Edits to a minibinder against a Pseudomonas S24 family peptidase

The starting design is a 79-residue minibinder that lays two helices and its C-terminal tail against an S24 family peptidase from Pseudomonas. All structures here are modeled, so every effect on binding is a prediction rather than a measurement.

Target sequence: MNAALPIEADDKLVSIDDLIHLRSPSVYLVKVDGESMQGAGIFSGDLLVVDRLVESKSGDIIIAAVNGEATCKRMVIREGRVVLVADNPKYPSRYILEGDQFEVWGVVTHSIRDHDRGL

Starting binder: MSAKELPDEALRLAIRLLQDESPSEVARTAGENLAFFEREYARLRGGMSELQQALMELFIRFLDRIIRGEPPALWQSVQ

The predicted pose of the binder on its target:
Amino acid sequence: MNAALPIEADDKLVSIDDLIHLRSPSVYLVKVDGESMQGAGIFSGDLLVVDRLVESKSGDIIIAAVNGEATCKRMVIREGRVVLVADNPKYPSRYILEGDQFEVWGVVTHSIRDHDRGL
Amino acid sequence: MSAKELPDEALRLAIRLLQDESPSEVARTAGENLAFFEREYARLRGGMSELQQALMELFIRFLDRIIRGEPPALWQSVQ
């Protein structure tokens, strides 16, 4: 049973810009399978809304391939280097070094989780 | 199926399709469900919020992409 949420109390308030982005053909769904981003409110089993046309910047949560392995991490620029940071202390940061194959596939804009509560 | 239930069912299907199954099984399941979700959405959308409508359209587009062979092949799941 859904409960009405106060506008001022809910981080999940949807802007007109959010609705436009969700309808964009550049937006894809990706499943989370892991625990590295729990501190950002992203849990295993969640669906991520990922935009492939948004340019990534420091602080963004991204979907990337590092040496062919897909990952979801926060991208941070430190001293001119890309660092992939987990929002979970059990997972170490990964510096992207010369010789690594690093490709940003898209920027995570929203996460979706199945609850007893409605959207 | 009600206007409030359909987005939840679409979400559950999306989660199932993104599990570790072969691409041909994922495409078959998407193909079996697309017409149902298109029909039910067309019938029920007037009772949905703008967010629910946007999410339903995203999920329908997700199914259509799978059927048409536009796989996000890199990203079956991410850690």

Binder helix 1 crosses target V30, K31 and L47 and reaches I112 and D114. Helix 3 covers a hydrophobic stretch formed by target V14, L19, L22, V27 and L29, while its own E50 and E57 pair with target R23. In the tail, binder W75 lies among target I63, A70 and W105, and the last residues hydrogen-bond to the target backbone.

1. I15E puts a carboxylate in helix 1, where the isoleucine rests against target L47. Predicted binding is essentially unchanged, and the starting design remains the parent sequence, the one on which the next edit is made. The glutamate only grazes target D114, which suggests that the lost hydrophobic contact contributes little in this pose.

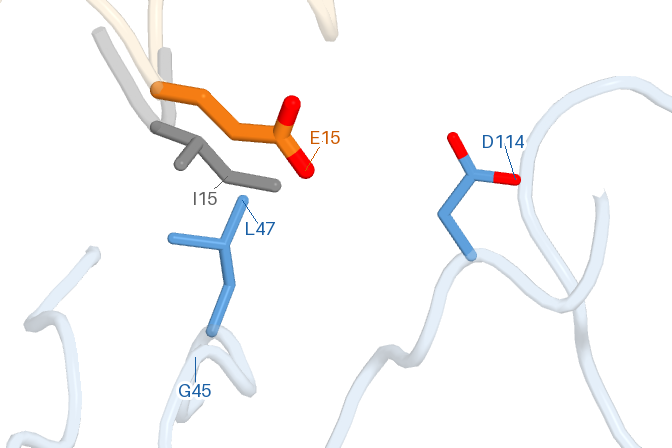
I15E, with the old side chain in gray, the new one in orange and target G45, L47 and D114 in blue. Each close-up shows one of several predicted models, with close polar atoms joined by dashes; a bond that most other predictions lack is treated as absent in the text.

2. R12S shortens a helix 1 residue that forms a salt bridge with target D114. The variant comes out far ahead in the prediction and becomes the parent sequence. Serine hardly reaches D114, but the binder shifts: its I15 meets target I112, and its L18 gains contact with target L47 and a backbone hydrogen bond to K31. The benefit may come from this reseating more than from the serine itself.

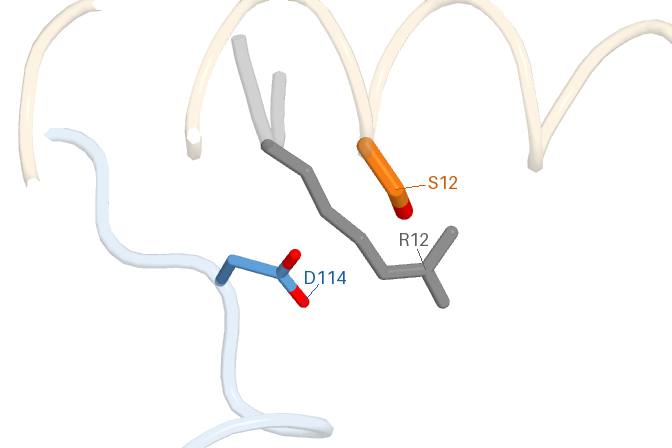
R12S near target D114, with the old binder laid onto the new pose.

3. Q19E charges a helix 1 glutamine that touches target G45 and L47 and hydrogen-bonds to the G45 backbone. Predicted affinity decreases sharply. Glutamate keeps the main-chain bond to target K31 and pairs with R117, but loses the G45 bond. A carboxylate cannot donate a hydrogen bond as an amide can, and the salt bridge apparently fails to compensate.

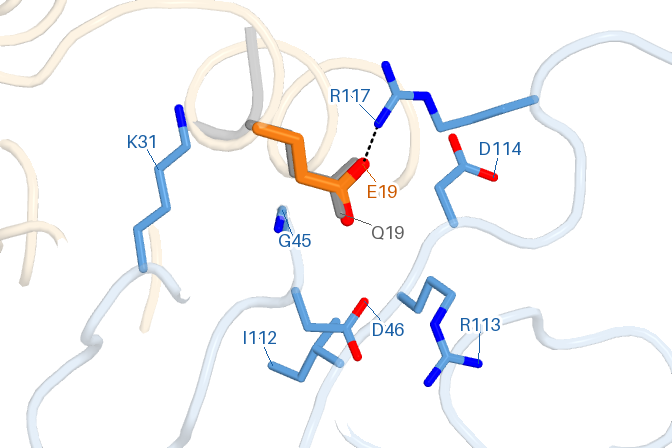
Q19E among target K31, G45, D46 and R117.

4. L51R replaces a helix 3 leucine that leans on target L19. Predicted binding is reduced, so leucine stays. The arginine contacts target V14 instead, and contacts along binder helix 1 rearrange. Bringing a charge onto this hydrophobic patch is the likely cost.

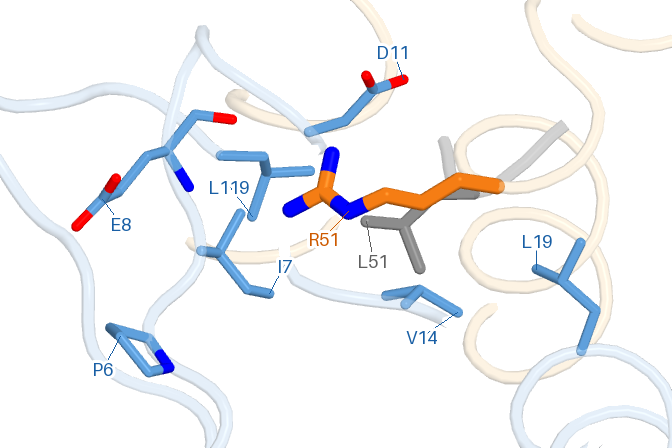
L51R with target P6, I7, V14 and L19.

5. Q76K changes a tail residue whose backbone pairs with that of target K31. This variant comes out behind in the prediction. The lysine makes only glancing contact with target V30 and K31, the backbone bond is gone, and binder P71 leaves target Y28 and W105. A positive charge near K31 may unsettle the tail.

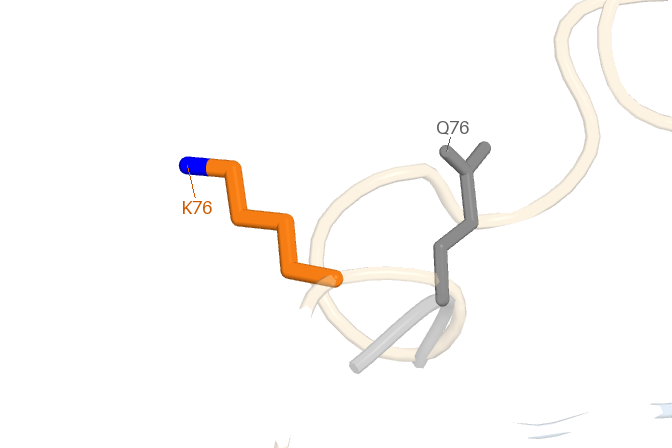
Q76K, with no target residue close enough to be drawn.

6. L51F puts an aromatic ring in place of the leucine beside target L19. Predicted affinity decreases, and the edit is dropped. Phenylalanine keeps L19 and adds target L22, so the contacts alone do not explain the loss. The rigid ring may simply fit less comfortably than an aliphatic chain.

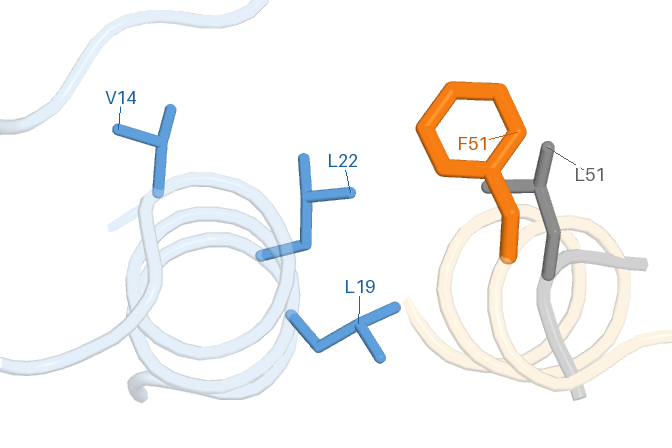
L51F beside target V14, L19 and L22.

7. E50Y replaces the helix 3 glutamate that lies against target L19 and pairs with R23. Predicted binding is greatly reduced. Tyrosine retains the L19 contact but loses the salt bridge, and the pose shifts, bringing binder R45 close to target R23. Trading attraction for repulsion there probably accounts for much of the loss.

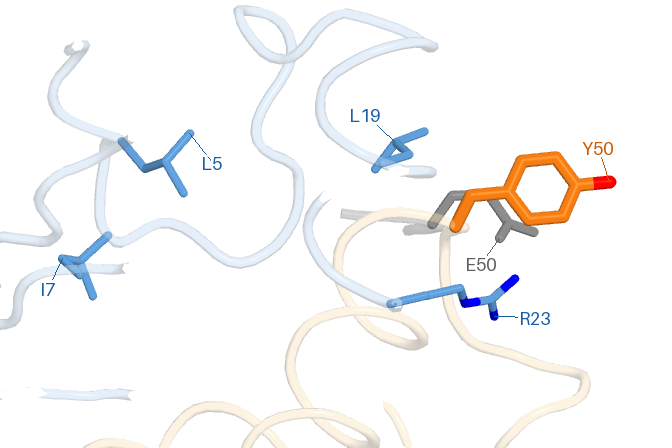
E50Y with target L5, I7, L19 and R23.

8. D8R reverses the charge at a helix 1 position that has no consistent contact with the target. Predicted affinity increases, and the edit joins R12S in the parent sequence. The arginine forms salt bridges with target E8 and D116. These acidic loop residues plausibly favor a long cation over an aspartate, although neighboring helix 1 contacts also reshuffle.

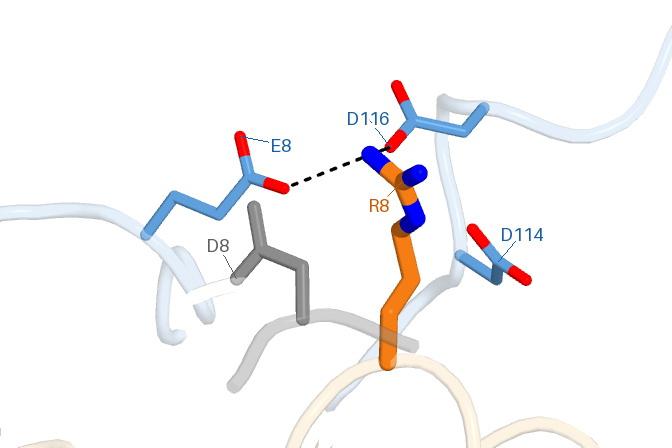
D8R near target E8, D114 and D116, with the old binder laid onto the new pose.

9. F62H exchanges the helix 3 phenylalanine on target L29 for a smaller, more polar ring. The variant comes out ahead in the prediction and is carried forward. Histidine still touches L29, while binder S12 gains a hydrogen bond to target D114 and binder I15 meets target I7 and I112, as binder L11 loses its contacts. Nothing local explains the gain, which may reflect these adjustments in helix 1.

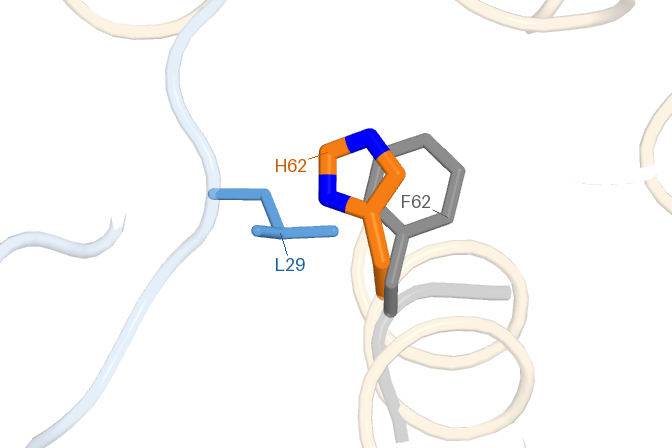
F62H next to target L29.

10. W75F trims the tail tryptophan that spans target I63, A64, A65, A70 and W105. The prediction puts it level with the parent sequence, which keeps tryptophan. Phenylalanine holds all of these partners except A64, so a smaller ring seems to cover the patch adequately.

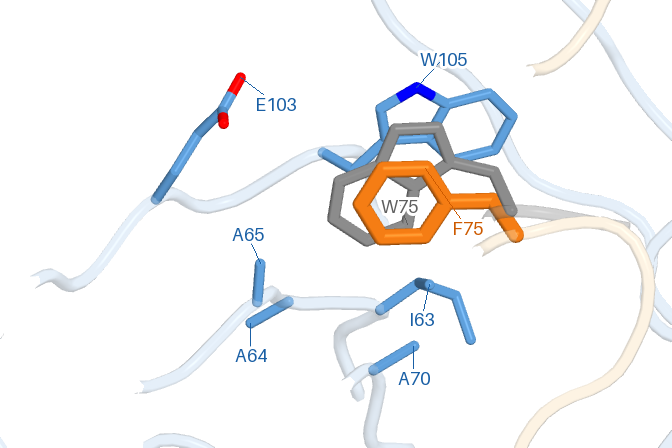
W75F with target I63, A64, A65, A70 and W105.

11. L18M alters a helix 1 residue that touches target L47 and bonds through its backbone to K31. Predicted binding is about the same, and the edit is not kept. Methionine preserves both interactions, as one might expect of a similarly sized hydrophobic residue, though binder R8 and R16 lose their bridges to target D116 and D114, respectively.

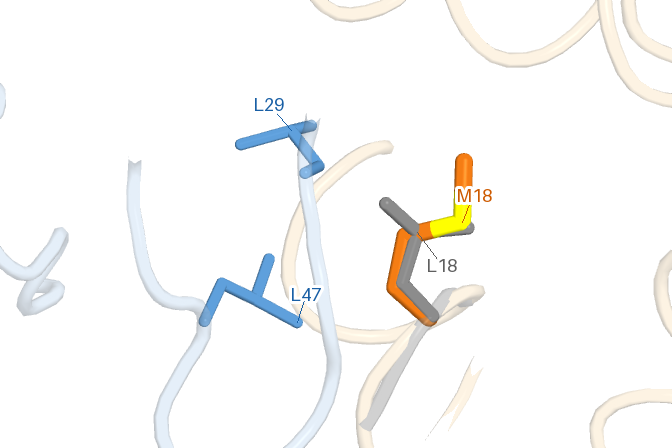
L18M beside target L29 and L47.

12. W75P removes the aromatic ring from the patch around target I63, A70 and W105. Predicted affinity holds roughly steady, and the parent sequence stands. Proline reaches only W105, but binder L74 picks up target Y28 and V30. The tail may compensate by rearranging, and the tryptophan appears less essential than its broad footprint suggests.

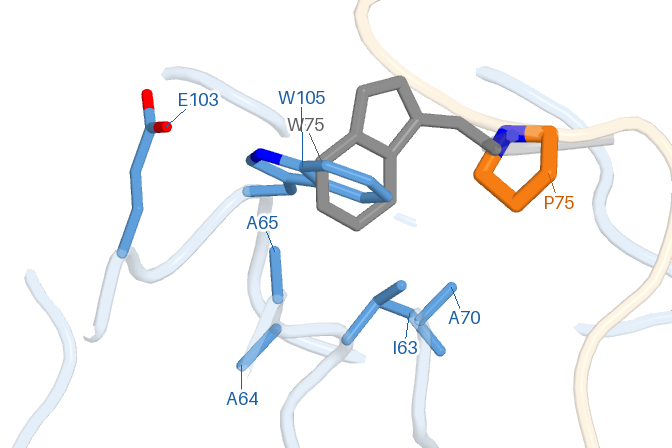
W75P with target I63, A65, A70 and W105.

13. L58K introduces a charge midway along helix 3, where leucine sits on target V27 and L29. The variant falls far behind in the prediction. Lysine keeps those contacts and hydrogen-bonds to the backbone of target L22, S24 and V27, while binder R8 loses its salt bridges. The new bonds probably cannot repay the cost of stripping water from a charged group in this hydrophobic site.

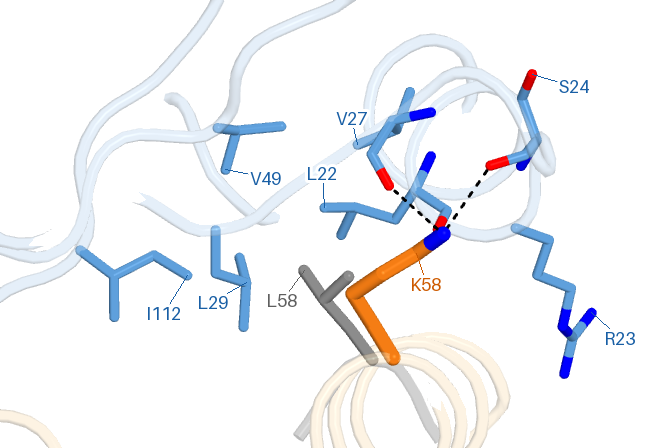
L58K among target L22, S24, V27 and L29.

14. L58M offers the same site, over target V27 and L29, a flexible uncharged chain. Predicted binding is effectively unchanged, so leucine is retained. Methionine keeps L29 and trades V27 for target L22 and V49. Set beside the lysine result, this suggests that nonpolar character matters more here than exact shape.

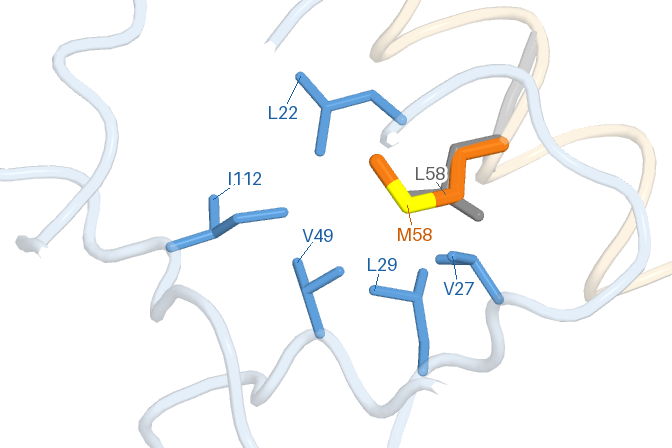
L58M among target L22, V27, L29 and V49.

15. L51I moves the branch point of a leucine that now contacts target P6, V14 and L19. The variant comes out about even in the prediction and is not adopted. Isoleucine gives up P6 but still covers V14 and L19, which appears to be enough.

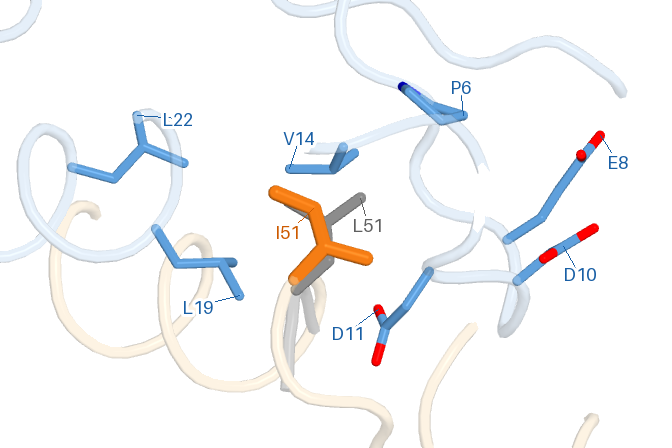
L51I with target P6, V14, L19 and L22.

16. S12R restores the original arginine where serine now hydrogen-bonds to target D114. Predicted affinity hardly moves, and serine stays. The D114 salt bridge returns, while binder R8 loses its bridge to target D116, so the two may offset each other. The large earlier gain from R12S thus seems to depend on the surrounding sequence, which has since acquired D8R and F62H.

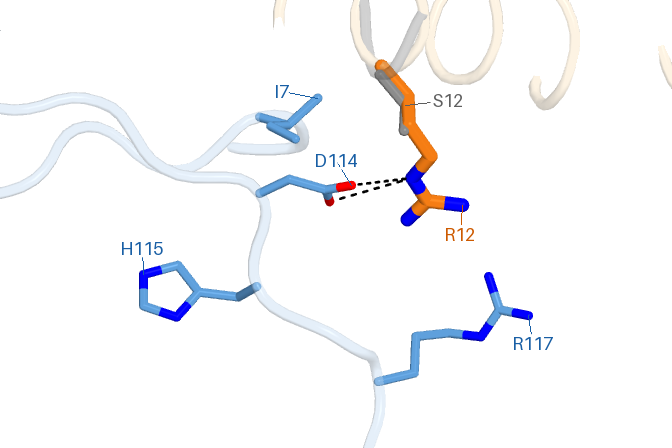
S12R near target I7, D114, H115 and R117.

17. L51M places an unbranched chain where leucine meets target P6, V14 and L19. Predicted binding is practically unchanged, leaving the parent sequence as it is. Methionine touches target V14, L19 and L22. Since phenylalanine also reaches L22, that contact alone seems not to decide the outcome, and a nonaromatic hydrophobic chain looks like the common requirement.

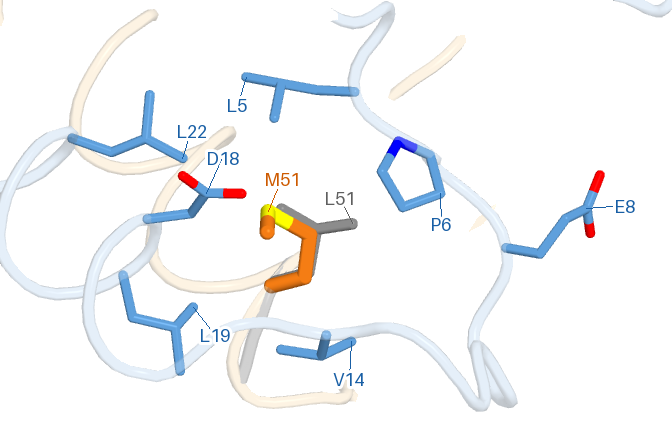
L51M with target P6, V14, L19 and L22.

18. H62Q swaps the helix 3 histidine on target L29 for an amide. Predicted affinity decreases. Glutamine still touches L29 and adds a hydrogen bond to its backbone, but binder R16 loses its bridge to target D114 and the tail contacts shift. Polarity alone therefore seems not to explain histidine's advantage, and its compact ring may matter.

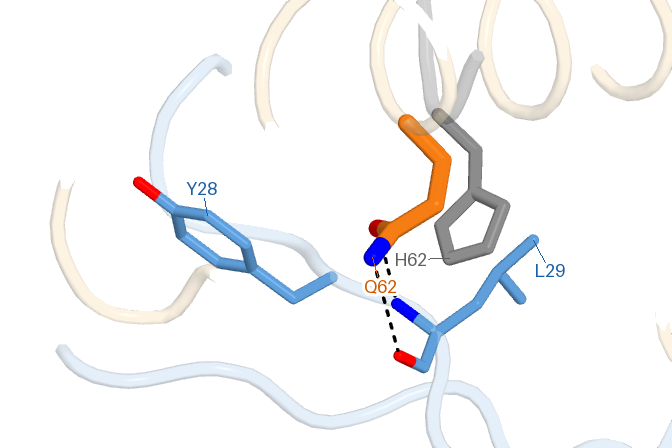
H62Q next to target Y28 and L29.

19. L18I puts a beta-branched residue in helix 1, where leucine contacts target L47 and bonds through its backbone to K31. The prediction shows no real change in binding, and leucine remains. Isoleucine makes the same interactions, as methionine does, suggesting that the precise shape of this side chain matters little.

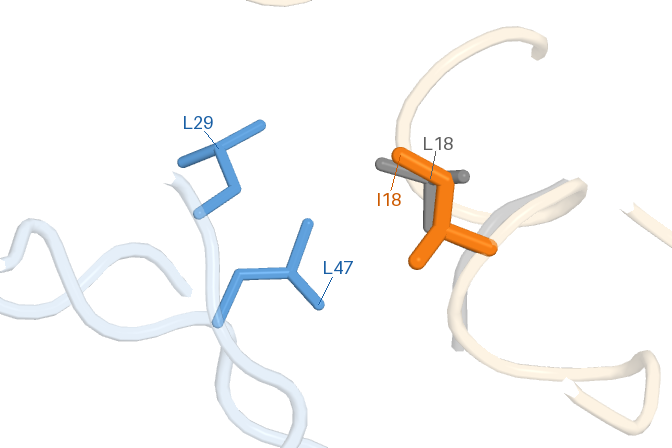
L18I beside target L29 and L47.

The best design overall carries D8R, R12S and F62H. It comes out far ahead of the starting design in the prediction, and its interface is modeled with confidence.

Final binder: MSAKELPREALSLAIRLLQDESPSEVARTAGENLAFFEREYARLRGGMSELQQALMELFIRHLDRIIRGEPPALWQSVQ

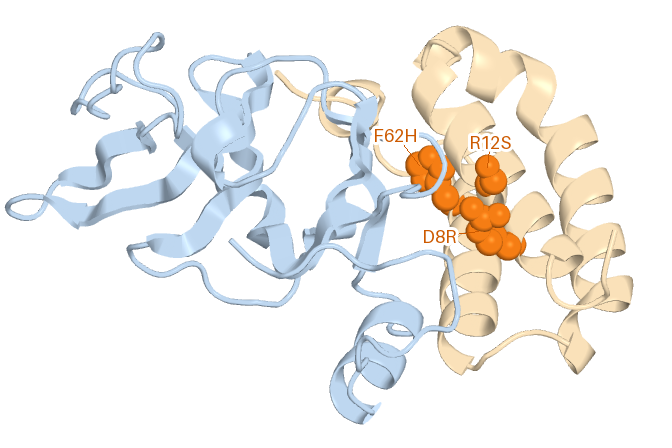
The whole final complex, with the target in pale blue, the binder in pale orange and the side chains that differ from the start as orange spheres.

Against this target, the predictions favor a helix 3 with a nonpolar face and charged flanks. Binder position 58 suits leucine or methionine over target L29, and lysine there is strongly disfavored. Position 51 accepts leucine, isoleucine or methionine against target V14 and L19, but does less well with arginine or phenylalanine. Glutamate is favored at binder position 50, paired with target R23, and histidine at 62 does better than phenylalanine or glutamine.

On helix 1, the predictions favor arginine at position 8, facing target E8 and D116, and a neutral amide at 19 that can bond to the backbone of target G45. Serine at binder position 12 helps greatly in the starting sequence, though arginine does as well in the final one. Position 18 tolerates similar hydrophobic residues, and 15 accepts glutamate in the starting pose. In the tail, position 75 is permissive, whereas 76 favors glutamine over lysine, with its backbone paired to target K31. The changes to avoid are those that put charge on the hydrophobic face of helix 3 or give up the polar contacts of binder Q19, E50 and Q76, even when the model offers a new salt bridge or hydrogen bond in exchange.